# Fitting a minibinder to the sheet of a DUF503 protein

The surface we want to cover is a face of beta strands, rich in valine and alanine, with loops at its margins. It belongs to our target, a DUF503 domain-containing protein from Acidimicrobiia.

Here is the target: MYASVLIVDLRLPLTDSLKAKRAAITPVLEGARRRHKVAVSEVGRQDDRRRSELAFATVASSEHQAREVLDAVERFVWSFPELEIVSSRRGWLEEEETS

And here is our starting minibinder, 80 residues long: SPEISDAELEAKVQNVIATILAGGSVEEVKAALSEIDVKQVSDEQKKFVIKAFKLLVRYNLVPPELLDALRDFLRDLRNN

Every structure and every effect on binding here is computed rather than measured.

The binder's helix 1 runs from target Met1, past Val59, to Ser41. Its helix 3 reaches from target Met1 to Val5, Ile7 and the stretch around Leu93. Each step makes swaps in the best design so far, which we'll call the working design.

## Step 1: L21R/K51V

We begin with L21R/K51V: a large predicted regression from the working design. Binder Leu21, in helix 1, rests on target Ala39, Val40 and Ser41, while Lys51, in helix 3, hydrogen-bonds to the backbone of target Glu94. The variant has no reliable placement. Burying arginine's charge is a plausible cost, but we can't separate the swaps.

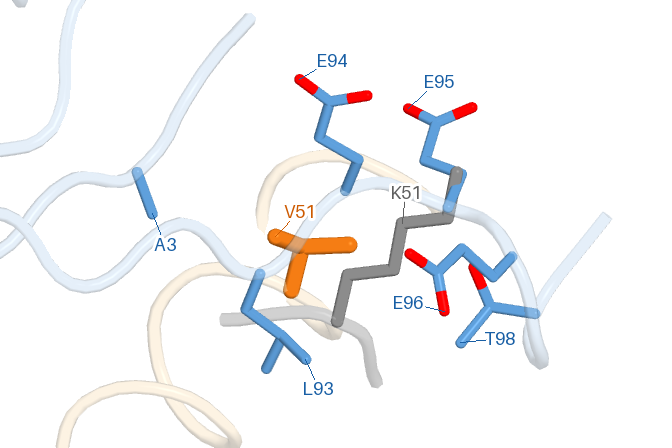
K51V near target Leu93, Glu94 and Glu95, with the old side chain gray, the new one orange and target residues blue. Only one of the repeated predictions is pictured each time, with dashes for its possible hydrogen bonds; a bond that most other predictions lack is treated as absent in the text.

## Step 2: Q14Y/Y59I

The binder with Q14Y/Y59I is a far weaker predicted hit than the working design. In helix 1, Gln14 hydrogen-bonds to the backbone of target Ala57 and Val59; tyrosine bonds to that of Val38 and Ala39 instead. In helix 3, Tyr59 spans target Val5, Ile7 and Gly91, whereas isoleucine reaches only Val5. Binder Leu21 and Leu55 also lose contacts, suggesting a looser fit overall.

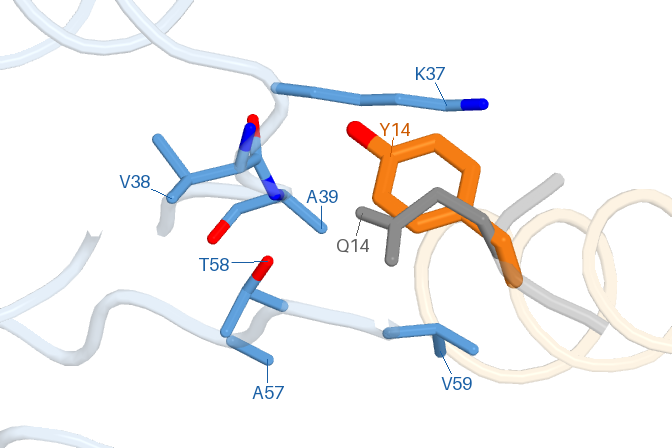
Q14Y beside target Val38, Ala39, Ala57 and Val59.

## Step 3: R58Q/L61K

The R58Q/L61K variant is expected to associate far less readily than the working design. Binder Arg58, in helix 3, leans on target Leu93, and Leu61, in the following loop, covers target Val5, Val43 and Ala55. No trustworthy complex emerges after the swaps, perhaps because that greasy patch offers lysine's charge no partner.

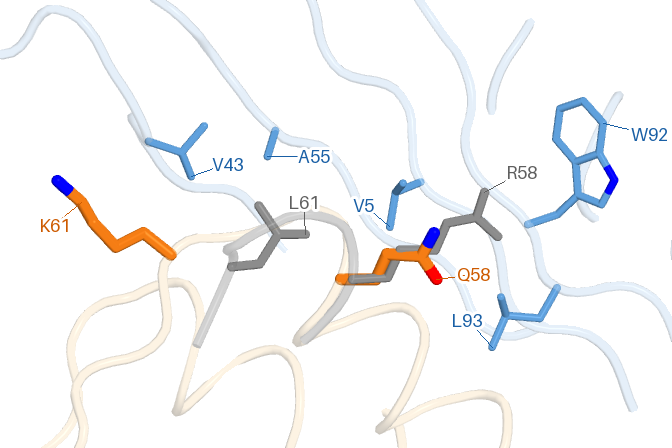
R58Q/L61K laid onto the earlier design's pose, near target Val5, Val43, Ala55 and Leu93.

## Step 4: V13Y/Y59Q

Next, V13Y/Y59Q: in prediction, a steep decline. Binder Val13, in helix 1, only grazes target Val59, and tyrosine may be too bulky there. Glutamine at binder position 59 removes the ring lying over target Val5 and Ile7. Either could matter, since the variant's position is too uncertain to inspect.

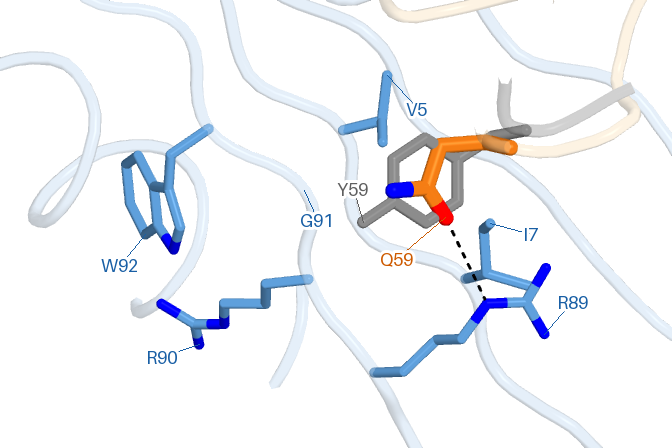
Y59Q with target Val5, Ile7 and Gly91.

## Step 5: E10D/K54F

With E10D/K54F, the binder is modelled as a much weaker hit. Glu10, in helix 1, lies against target Met1 and Val59, and Lys54, in helix 3, just brushes target Leu93. Aspartate shortens the reach, and phenylalanine replaces a charge with a ring. We get no dependable new contacts, and the old ones don't explain so large a drop.

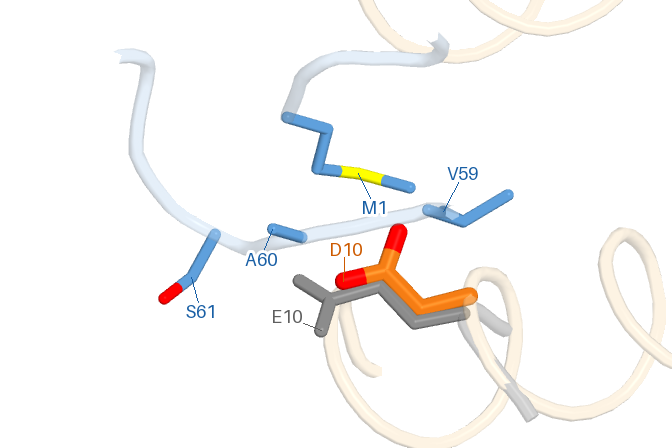
E10D next to target Met1 and Val59.

## Step 6: I17T/L61I

The I17T/L61I variant is predicted to associate much less readily, so our starting sequence remains the working design. Binder Ile17, in helix 1, lightly meets target Ala39, Ala57 and Val59, and threonine brings a hydroxyl to that nonpolar spot. Isoleucine at binder position 61 stays greasy but branches closer to the backbone, which may fit poorly against target Val5 and Val43. Without a credible complex, both ideas remain guesses.

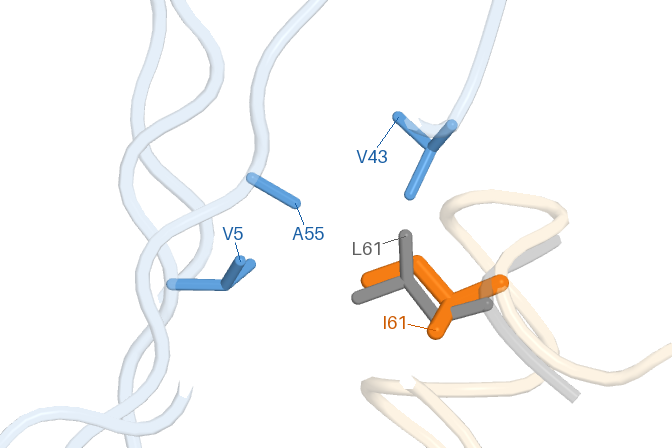
L61I facing target Val5, Val43 and Ala55.

## Step 7: L21F/A52L

Now L21F/A52L: a predicted improvement on the working design. Binder Phe21 keeps leucine's contacts, including the backbone hydrogen bond to target Ser41, and extends to target Ala55 and Ala57. In helix 3, Leu52 settles onto target Ala3, which alanine scarcely reaches. Binder Ile17 and Phe48 gain contacts, while Leu55 and Tyr59 give some up.

Larger hydrophobic side chains probably fill the room above the target's alanines, though neither swap can claim the credit alone. We carry both forward.

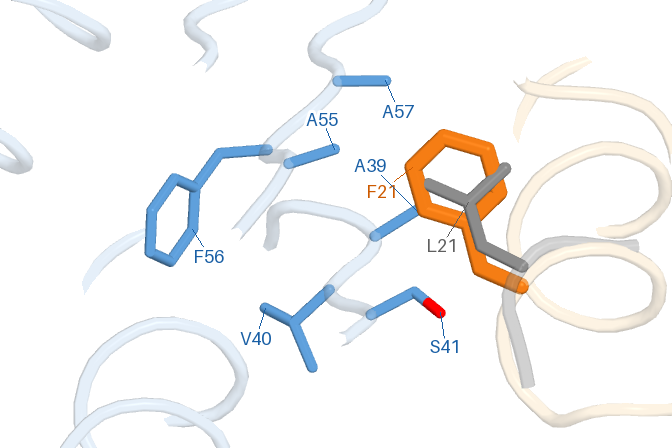
L21F over target Ala39, Ser41, Ala55 and Ala57.

## Step 8: L55Q/L66I

The binder with L55Q/L66I is a far weaker computed hit than our new working design. Leu55, in helix 3, lies across target Gly91, Trp92 and Leu93. Glutamine still touches Leu93 and hydrogen-bonds to the Trp92 backbone, but loses the other packing. Binder position 66, in helix 4, has no lasting target contact either way. The new bond may not repay the lost nonpolar cover, although L66I could also disturb the fold.

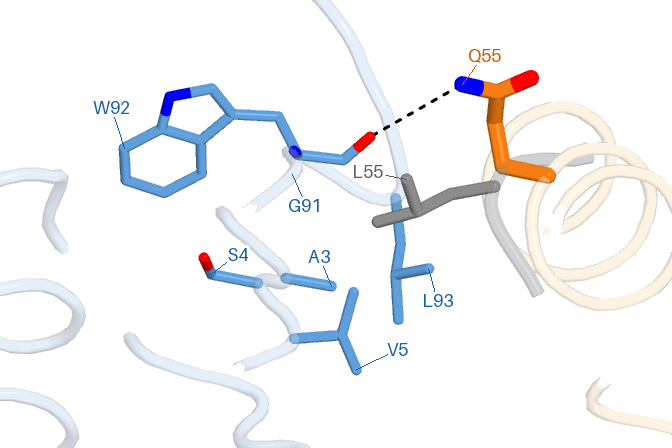
L55Q alongside target Gly91, Trp92 and Leu93.

## Step 9: Q14M/F21Y

The Q14M/F21Y variant is expected to associate far less readily. Binder Gln14 currently hydrogen-bonds to the backbone of target Lys37 and Val59, a role methionine can't copy. Tyrosine adds a hydroxyl to the binder's ring over target Ala55 and Ala57, where it might be buried without a partner. The variant can't be placed with confidence, so that remains an inference.

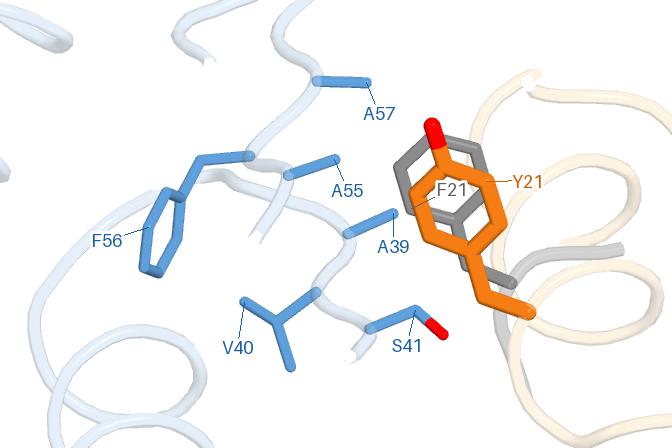
F21Y near target Ser41, Ala55 and Ala57.

## Step 10: F21V/Q45E

Then F21V/Q45E: a large predicted regression. Valine is probably too short to span target Ala39 through Ser41 and reach Ala57 as binder Phe21 does. Gln45, in helix 3, touches target Met1, and glutamate puts a charge there. No convincing arrangement emerges to tell us which matters more.

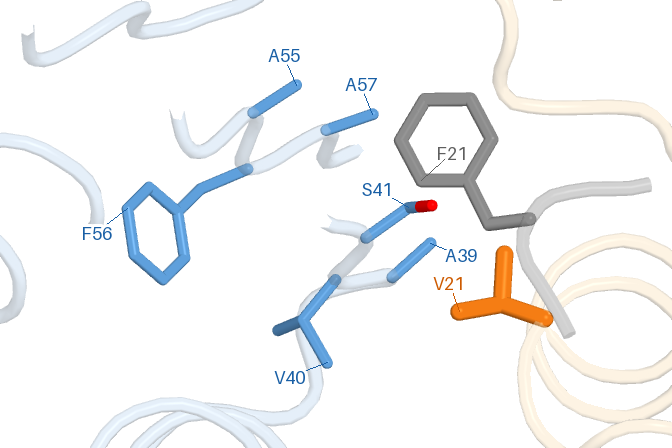
F21V with target Ala39, Ser41 and Ala57.

## Step 11: K47N/L52R

With K47N/L52R, we have a much weaker predicted hit. Both positions sit in helix 3, where Lys47 makes no persistent target contact and Leu52 rests on target Ala3. Where the variant sits is unresolved, but arginine's charge seems a poor match for such nonpolar surroundings.

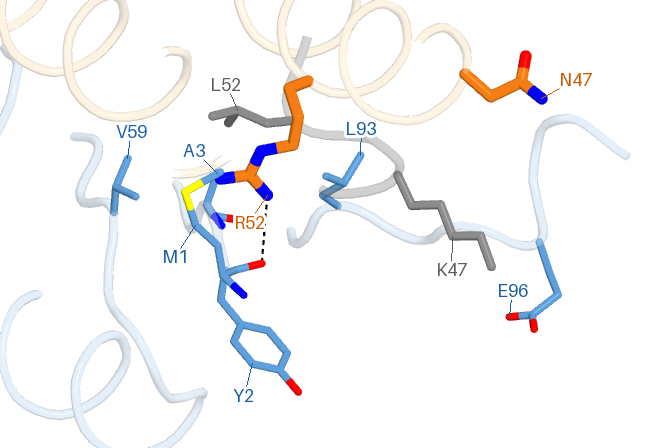
K47N/L52R near target Met1, Ala3 and Val59.

## Step 12: E10P/V13A

The E10P/V13A variant is modelled as associating far less readily. Binder Pro10 keeps glutamate's contacts with target Met1 and Val59 and adds Ala60, and binder Ala13 now sits against target Val59. Elsewhere, though, binder Asp6, Gln14 and Leu52 lose packing, and binder Glu44 approaches the like charge of target Glu95. Proline may distort helix 1 and shift the interface.

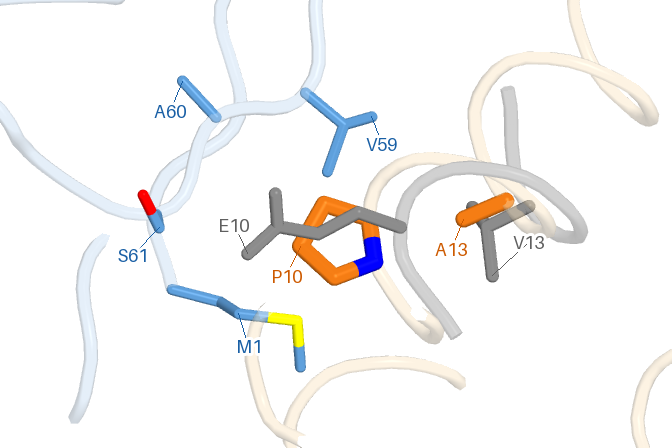
E10P/V13A beside target Met1, Val59 and Ala60.

## Step 13: V13L/Q14M

Now V13L/Q14M: in prediction, an improvement on the working design. Binder Leu13, like valine, only skims target Val59. Binder Met14 gives up glutamine's hydrogen bonds and stretches across target Lys37, Val38, Ala39, Thr58 and Val59. Meanwhile, binder Glu10 gains a salt bridge to target Lys37, Leu52 moves from target Ala3 to Val59, and binder Tyr59 regains target Val5.

Flexible methionine plausibly moulds itself to this surface, though the swaps aren't tested apart. Its presence here also points suspicion at F21Y in step 9. Both V13L and Q14M join the working design.

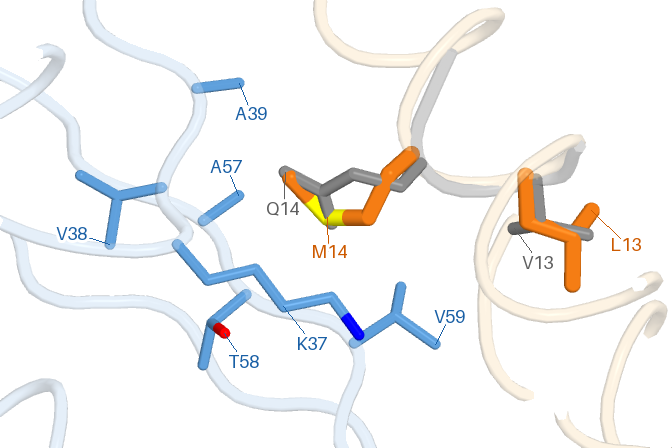
V13L/Q14M with target Lys37, Ala39, Thr58 and Val59.

## Step 14: I17F/K51P

The binder with I17F/K51P is a far weaker predicted hit. Its position 17 trades target Ala39 for Val59, and position 51 trades target Glu94 for Leu93. Binder Gln45, Leu52 and Leu55 all lose contacts. Those losses run along helix 3, as we might expect if proline bends it, but the bulky Phe17 could contribute too.

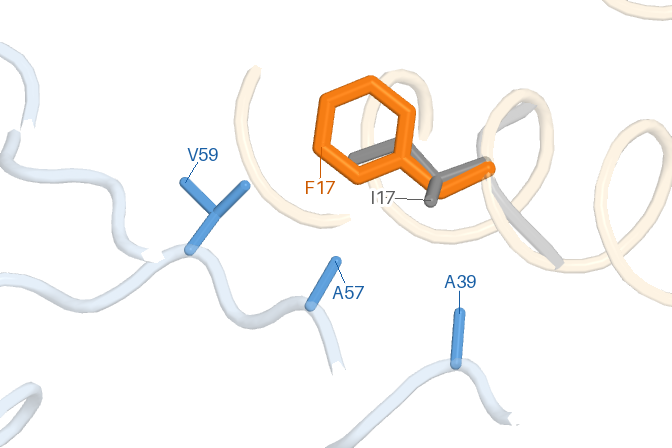
I17F among target Ala39, Ala57 and Val59.

## Step 15: F21K/L55K

The F21K/L55K variant is expected to associate much less readily. Binder Phe21 covers the alanines near target Ser41, and binder Leu55 covers target Val5 and Gly91 through Leu93. With lysines, no reliable complex appears, probably because charges now face both hydrophobic patches.

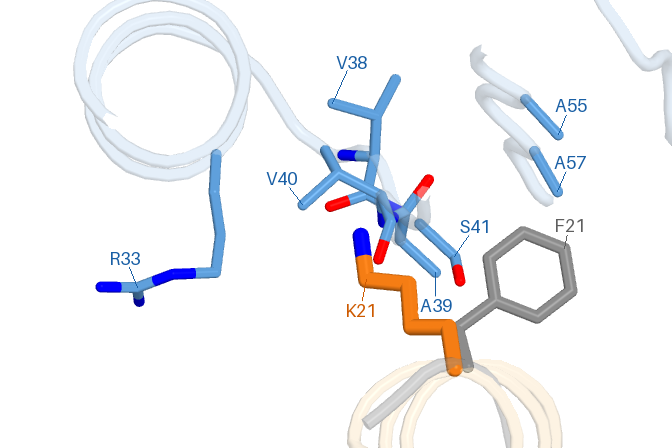
F21K laid onto the earlier design's pose, near target Ala39, Ser41, Ala55 and Ala57.

## Step 16: L9F/Y59H

Next, L9F/Y59H: essentially no predicted change from the working design. In helix 1, Phe9 touches target Met1 just as leucine does. Binder His59 keeps tyrosine's packing against target Val5, Ile7 and Gly91, and its contact with target Arg89 becomes a hydrogen bond. Another flat ring apparently serves here, but with no clear gain we keep neither swap.

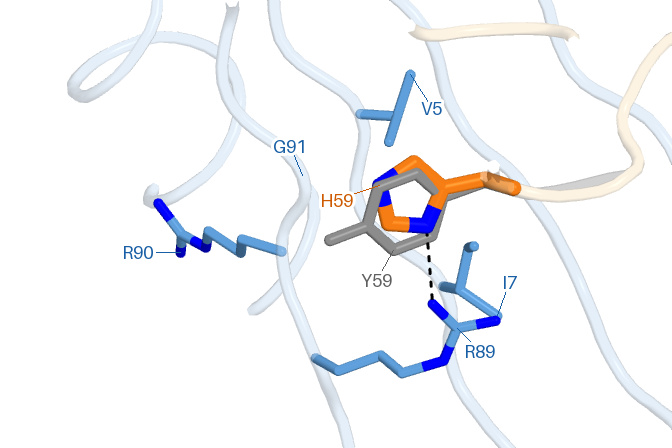
Y59H beside target Val5, Ile7, Arg89 and Gly91.

## What this target wants

The best design carries V13L/Q14M/L21F/A52L, and its predicted binding is far better than the start's, with a confidently modelled interface.

Here is its sequence: SPEISDAELEAKLMNVIATIFAGGSVEEVKAALSEIDVKQVSDEQKKFVIKLFKLLVRYNLVPPELLDALRDFLRDLRNN

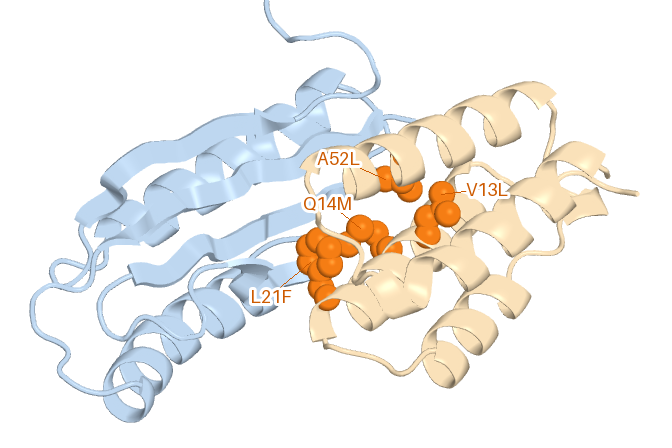
The whole final complex, target pale blue and binder pale orange, with side chains that differ from the start as orange spheres.

The predictions favor broad hydrophobic cover over the target's small side chains. On helix 1, that means phenylalanine at 21, reaching target Ala55 and Ala57, and methionine at 14, bridging target Ala39 and Val59, accompanied by Leu13 and Ile17. Binder Glu10 supplies a charge where target Lys37 can answer it.

On helix 3, they favor Phe48 over the target's first residues, leucines at 52 and 55, and a ring at 59, whether tyrosine or apparently histidine, over target Val5 and Ile7. Binder Leu61 extends the cover to target Val43.

Because the swaps come in pairs, our cautions are inferences. The predictions favor keeping charged or polar groups away from binder positions 21, 52, 55 and 61, keeping proline out of the contacting helices, and avoiding smaller, ringless side chains at 21 and 59. On this surface, they favor close nonpolar packing over a hydrogen bond gained at its expense.